# Swapping side chains on a minibinder for a Phytophthora necrosis inducing protein

The target is a necrosis inducing protein from Phytophthora.

Target sequence: MLQSPLIVAAIAFSTVQAEVIDHDQVVPFAQPTPTSVSQAAAVNFKPQLHITNGCHPYPAVDADGNTSGGLNPTGSSSAGCKGSGYGSQIYGRSTWYNGVWATMYSWYFPKDSPASGFGHRQDWEHIVVWFNNPAVASPEILAVST

Starting binder sequence: GAHVPNSKDAEAFARDMFDKFDEFFEEMERIQQIPDPEERRREMRRAYEDFMRSMANDEDDEDAEFFMLGPGASVRVTRSQ

The two are predicted to dock like this:
């Protein structure tokens, strides 16, 4: 008798929709509730990106495994990328670097194109916020780097 | 010591995460060329799961944390192309 979880095997194959999709169809992940002091600090110091020209940020991957196809660098610098209807996403990573706790915040853009025909598909921008101690409720920001 | 890192330190730190994203995008582009649609979807899901695992659990850095956040801010950053 099959006591194997047919449900697990069927779910693994029947629910997969991973494809490269149009950049404006990628749905961002919801922001999780922090489960540690360091995660809470990352949320508390989350930056807001202000765009003066070019693309606004878009999600790069969604929860179903789909990835953004990006945009060819055609048209104006912001053509086709003036903002996602689903919202943007921040991708973050923290670790110890040379004895300082580093938190990187990054944004994805479908293209980096200063003019039609110049630039490239897919782009990333980031900042790094440096903290003295991620294990306390109110860490001190030591620096912000680009 | 715990003195303020310079811009070269920040760039080196950021490069690792961008390398992981770049490798993932390249892998997805390669997989997209697989002719069989069921094999292609299975491979894309595997690649995505491997990417998420590598971002969440860095074997070379036990202290590393990865997270995805919505928009909002306590600090304003300006971008210009």
């Amino acid at each position: 008798m099959l006591q194997s979880p047919l449900i697990v095997a069927a779910i693994a194959f029947s629910t997969v929709q991973a494809e490269v999709i149009d950049h404006d169809q990628v749905v961002p992940f919801a922001q999780p509730t922090p489960t540690s002091v360091s995660q809470a600090a990352a949320v508390n110091f989350k930056p807001q990106l202000h765009i003066t020209n070019g693309c606004h940020p878009y999600p790069a991957v969604d929860a179903d495994g789909n990835t953004s196809g990006g945009l060819n660098p055609t048209g104006s610098s912001s053509a086709g990328c003036k903002g996602s209807g689903y919202g943007s996403q921040i991708y973050g990573r923290s670790t110890w670097y040379n004895g300082v706790w580093a938190t990187m915040y990054s944004w994805y853009f479908p293209k980096d194109s200063p003019a039609s025909g110049f630039g490239h598909r897919q782009d990333w921008e980031h900042i790094v916020v440096w903290f003295n101690n991620p294990a306390v409720a109110s860490p001190e920001i030591l620096a912000v780097s680009t | 010591g715990a003195h303020v890192p310079n811009s070269k330190d920040a760039e080196a730190f950021a490069r690792d995460m961008f390398d992981k994203f770049d490798e993932f995008f390249e892998e997805m582009e390669r997989i997209q060329q697989i002719p069989d649609p069921e094999e292609r979807r299975r491979e894309m899901r595997r690649a995505y799961e491997d990417f998420m695992r590598s971002m969440a659990n860095d074997e070379d850095d036990e202290d590393a944390e990865f997270f995805m956040l919505g928009p909002g801010a306590s600090v304003r950053v300006t971008r210009s192309q």

All structures and outcomes here are computed, and none is measured by experiment.

## Step 1

With the starting binder as the reference, what does F66E+V75Y do?

Predicted affinity falls, and the pair is dropped. In the binder's first strand, F66 rests against target Y91, while V75, in the second, pairs its backbone with target Q48. The variant cannot be placed reliably, so its contacts are unknown. A charge beside Y91 or a bulky ring at the strand pairing could be responsible.

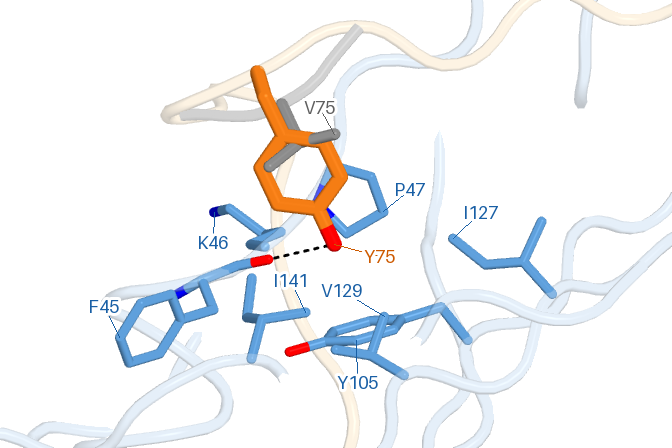
V75Y is shown with the old side chain gray, the new one orange, and target residues including F45, P47 and Y105 blue. The close-ups each come from a single predicted structure, whose polar contacts are dashed; the text follows the consensus of the predictions, so the two can differ.

## Step 2

How does T78V, in the binder's second strand, fare?

It is predicted to be tolerated, with no real gain, so the reference stays. Threonine and valine are similar in shape, and each only grazes target H50 and T52. The lost hydroxyl appears to contribute little.

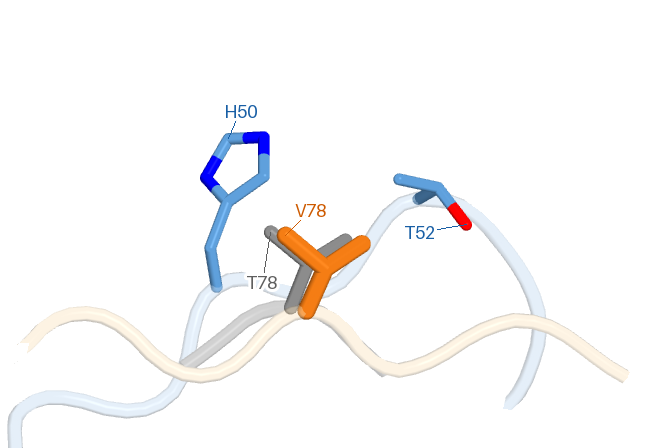
T78V is shown beside target H50 and T52.

## Step 3

What follows from D9Y in the binder's first helix?

Predicted affinity rises, and this design becomes the reference. Binder D9 lies against target Y97, whereas Y9 reaches both Y97 and W130. A ring probably suits these aromatic neighbors better than a short, charged side chain does. Nearby, binder V4 also gains target W130, although binder F13 loses target A102 and V128.

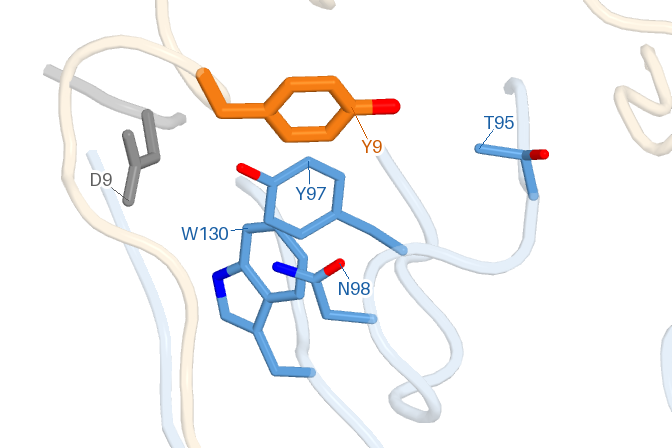
D9Y is shown with target T95, Y97, N98 and W130.

## Step 4

With Y9 in place, what is the effect of F18N+R76L?

By the model, the variant is about as likely to bind as the reference, and it is not kept. In the first helix, binder F18 lies against target S106, W124 and H126, while N18 hydrogen-bonds to H126 instead. In the second strand, binder R76 touches and hydrogen-bonds to target H50, while L76 leans on target Q48. The new contacts may compensate for the old, or one swap may offset the other.

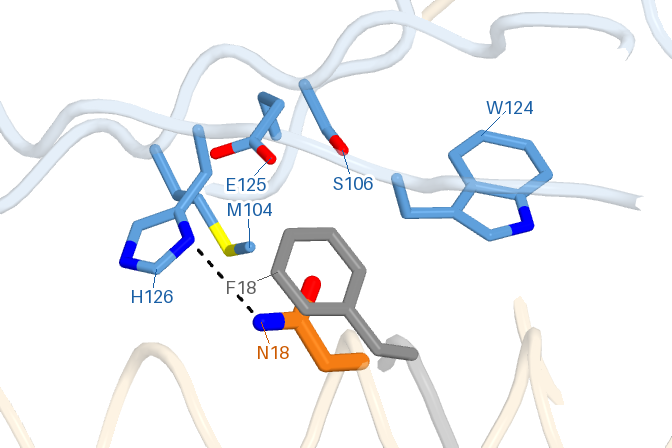
F18N is shown with target residues including S106, W124 and H126.

## Step 5

F25Y adds a hydroxyl to a ring in the binder's first helix. What is the result?

The swap is expected to hurt and is set aside. Binder F25 nestles among target T67, Y108, Q122 and W124. Y25 forms a hydrogen bond to the backbone of target A60 but retains only T67 of its former partners. Accommodating the hydroxyl seems to draw the ring out of its largely aromatic niche, at a cost the new bond does not repay.

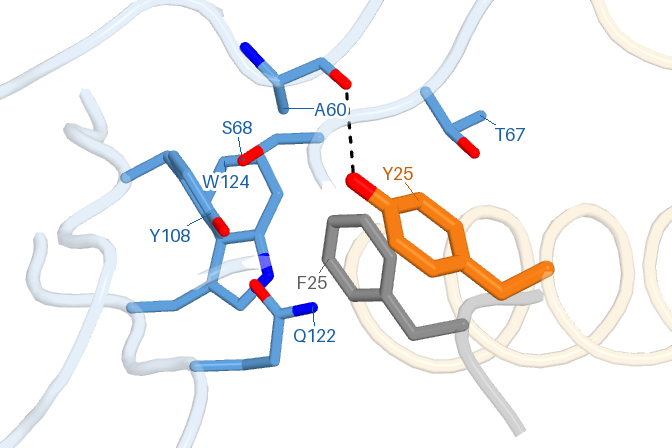
F25Y is shown among target A60, T67, Y108, Q122 and W124.

## Step 6

How does A2K+F21I compare with the reference?

It is far less likely to bind, by the model, and is discarded. Binder A2, in the opening loop, only brushes target V100, whereas F21, in the first helix, sits against target Y91 and W124. No dependable structure emerges for the altered complex. Losing a ring between aromatic partners is a plausible cause, but the lysine's share is unknown.

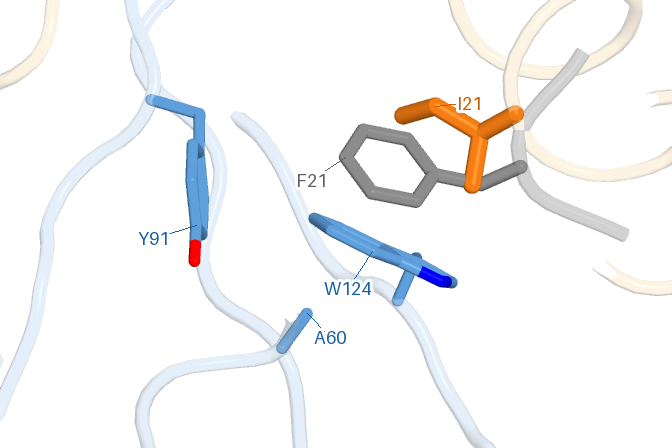
F21I is shown with target A60, Y91 and W124.

## Step 7

What happens with F24S+F67H?

Predicted affinity falls sharply, so the reference stands. In the first helix, binder F24 covers target V61 and T67, while the small S24 finds no lasting partner. In the first strand, binder H67 preserves the backbone bond to target G92, adds a hydrogen bond to S94 and touches Q39, but loses the phenylalanine's contacts with T103 and Y105. Both swaps replace hydrophobic surface with polar groups, and either could account for the fall.

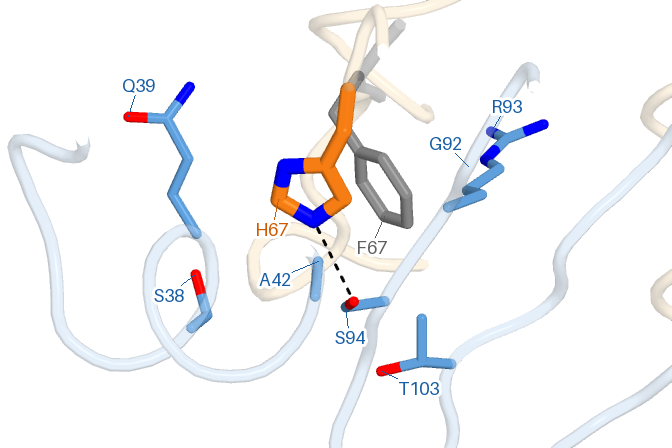
F67H is shown with target Q39, A42, G92, R93, S94 and T103.

## Step 8

What comes of F13L+F25Y, both in the binder's first helix?

The pair is predicted to be damaging and is not adopted. Binder F13 presses on target R93, S94, T95 and M104, a surface that L13 only skims. Binder Y25 again bonds to the backbone of target A60 and leaves Y108, Q122 and W124. Since F25Y is unfavorable by itself, the leucine's own cost is uncertain, but it does not rescue the design.

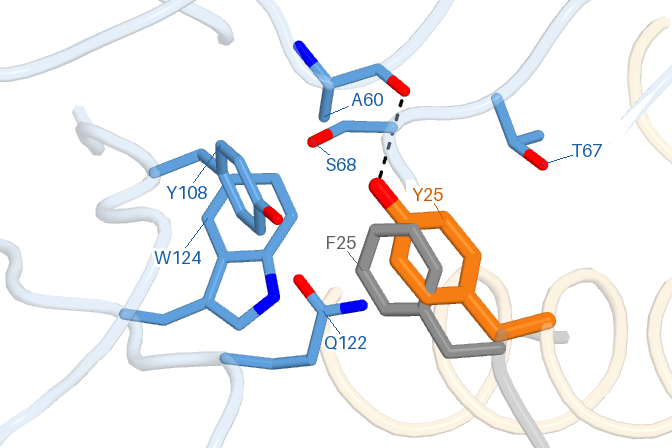
The F25Y swap of this pair is shown with target A60, T67, Y108 and W124.

## Step 9

R45E reverses a charge in the binder's second helix. How does the prediction respond?

Predicted affinity holds roughly level, and the reference keeps R45. The arginine hydrogen-bonds to the backbone of target V16, which the glutamate scarcely reaches. That bond may be worth little, or small adjustments elsewhere, such as binder M28 meeting target E19, may make up for it.

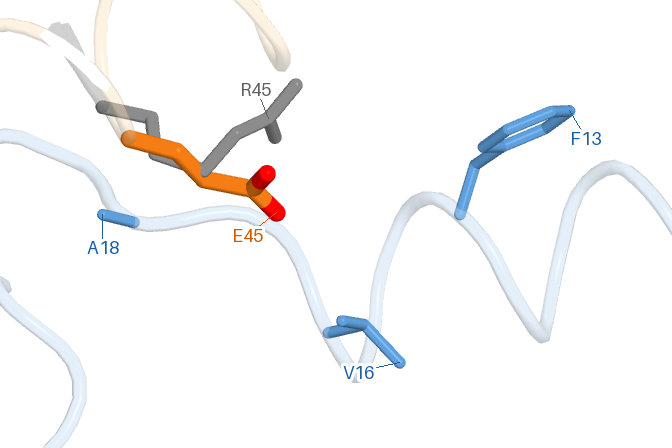
R45E is shown near target F13, V16 and A18.

## Step 10

What does A14G do in the binder's first helix?

It makes the design less likely to bind, by the model, so the alanine stays. The methyl group of binder A14 fits against target H126, while glycine is left with only glancing contact to H126 and M104. Glycine also tends to destabilize helices, so both lost packing and added flexibility may contribute.

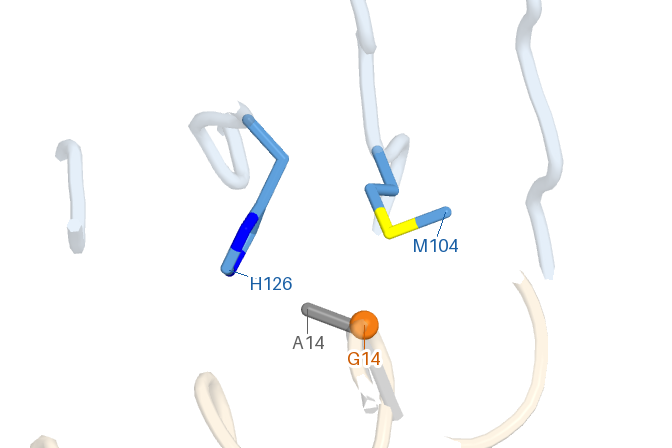
A14G is shown beside target M104 and H126.

## Step 11

Where does D16N+F67M leave the design?

Predicted affinity falls, and neither swap is retained. In the first helix, binder D16 forms a salt bridge with target R93, which N16 reduces to a hydrogen bond. Binder M67 keeps the backbone bond to target G92, but lies against Q39 instead of the patch formed by A42, G92, R93, T103 and Y105. The missing charge, the missing ring or both may matter.

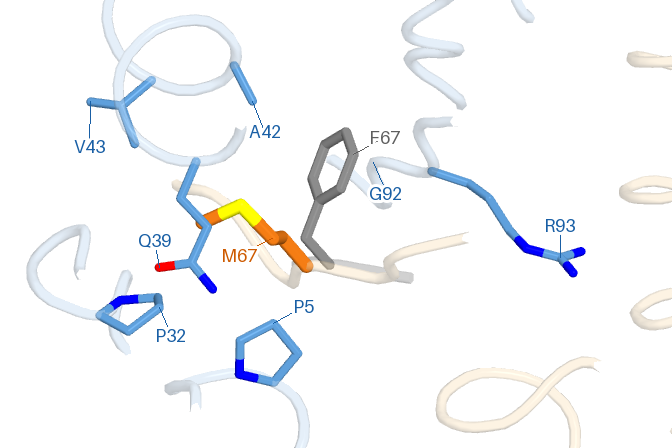
F67M is shown with target residues including Q39, A42, G92 and R93.

## Step 12

How does the design respond to M28F+Y48W?

The pair is expected to hurt badly and is rejected. In the first helix, binder M28 rests on target T67, which F28 hardly meets. In the second, binder Y48 touches target G65 and hydrogen-bonds to the backbone of D62. W48 gives these up for target F13 and V61, and binder F24 loses target T67. The bulkier rings may disturb how the helices settle, though their effects cannot be separated.

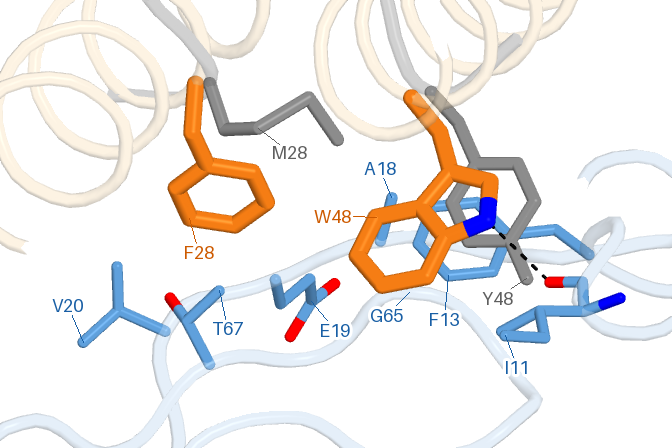
M28F+Y48W is shown with target F13, V20, G65 and T67, the old binder laid onto the new pose.

## Step 13

F67L+T78W alters both binder strands. What is the outcome?

The combination is predicted to be damaging, and the reference is unchanged. Like methionine, binder L67 keeps the backbone bond to target G92 but trades the phenylalanine's packing for target Q39. Neighboring binder L69 loses target A42 and V43 while gaining I90. Binder W78 now lies against target H50 and T52, which the threonine only grazed. Every variant lacking F67 has fared worse, which suggests the ring matters, although each carries a second swap.

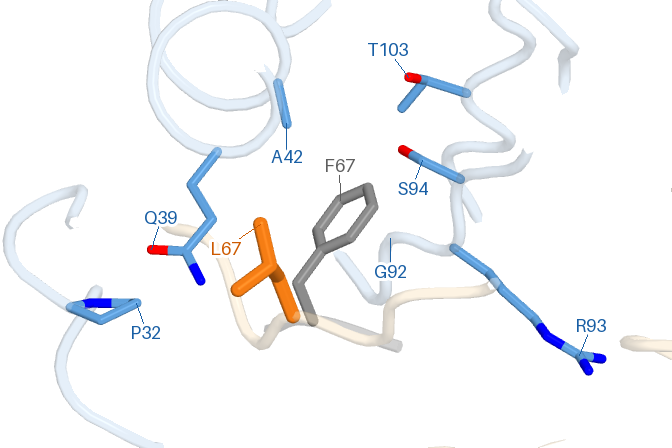
F67L is shown with target Q39, A42, G92, R93 and T103.

## Step 14

What is the effect of P5E in the binder's opening loop?

The swap is predicted to be tolerated but offers no clear advantage, so it is left behind. Binder P5 sits against target Y97 and W130, whereas E5 hydrogen-bonds to Y97. Binder V4 and Y9 lose target W130, and binder N6 picks it up. This end of the binder seems able to rearrange at little net cost.

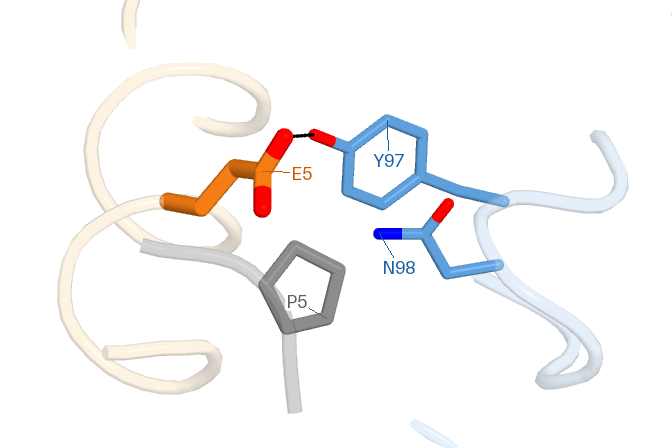
P5E is shown with target Y97 and N98, the old binder superimposed on the new pose.

## Step 15

How does V4L+F21W fare?

Predicted affinity rises greatly, and the variant becomes the reference. Binder W21 retains the phenylalanine's partners, target Y91 and W124, and extends to A60 and V61. In the opening loop, binder L4 keeps target L142 but loses W130 and A143. The contacts point to the larger ring filling a hydrophobic site more completely, but neither swap is tested alone, so the gain belongs to the pair.

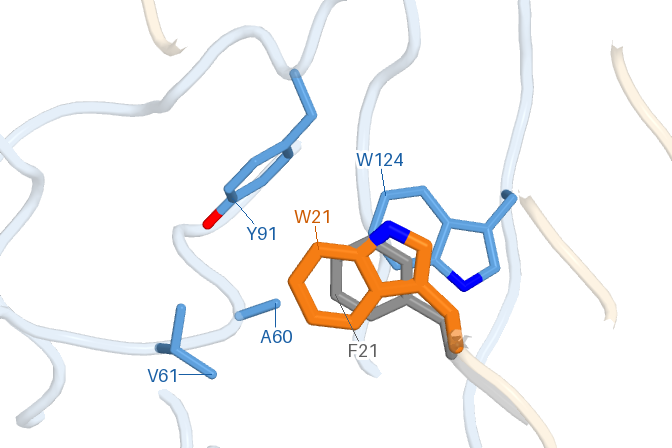
F21W is shown among target A60, V61, Y91 and W124.

## Step 16

With L4, Y9 and W21 in place, what does M52Y do in the binder's second helix?

By the model, the design is less likely to bind, and the swap is dropped. Binder M52 makes only faint contact with target F29, while Y52 settles against target V8. Along the same helix, binder M44 loses target V20, and binder Y48 loses its bond to the backbone of target D62. Making room for the ring may shift the helix away from these partners.

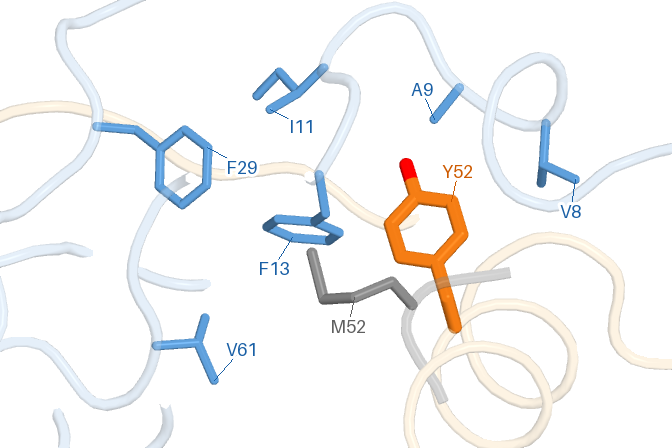
M52Y is shown with target residues including V8, F29 and V61.

## The resulting design

The best design overall carries V4L+D9Y+F21W, from steps 3 and 15. By the model, it is far more likely to bind than the starting binder, and its interface is predicted with confidence.

Final binder sequence: GAHLPNSKYAEAFARDMFDKWDEFFEEMERIQQIPDPEERRREMRRAYEDFMRSMANDEDDEDAEFFMLGPGASVRVTRSQ

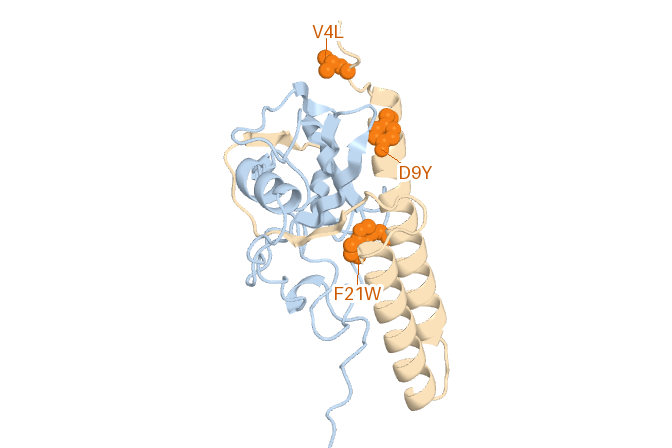
The whole final complex is shown with the target pale blue, the binder pale orange, and side chains that differ from the start as orange spheres.

## What this target wants from a binder

The predictions favor a first helix with closely fitting nonpolar and aromatic side chains. On the binder, that means tyrosine at 9 against target Y97 and W130, alanine over glycine at 14, and phenylalanine over tyrosine at 25. Tryptophan at binder position 21, beside target Y91 and W124, is favored together with L4. Paired swaps give weaker support for keeping binder F13, F24 and M28, the Y48 hydrogen bond, and the D16 salt bridge to target R93.

The binder's strands supply modelled backbone pairing with target I90 and G92, and with Q48, H50 and T52. Binder R79 adds salt bridges to target D123 and E125, though it is never varied. Phenylalanine appears preferable at binder position 67, since variants fare worse even with that backbone bond intact.

Binder positions 5, 45 and 78 tolerate the swaps tried, as do 18 and 76 together. The predictions disfavor F66E+V75Y, larger rings at 28 and 48 together or at 52, and, more generally, swaps that gain a new contact while unseating a well-packed ring such as binder F25 or F67.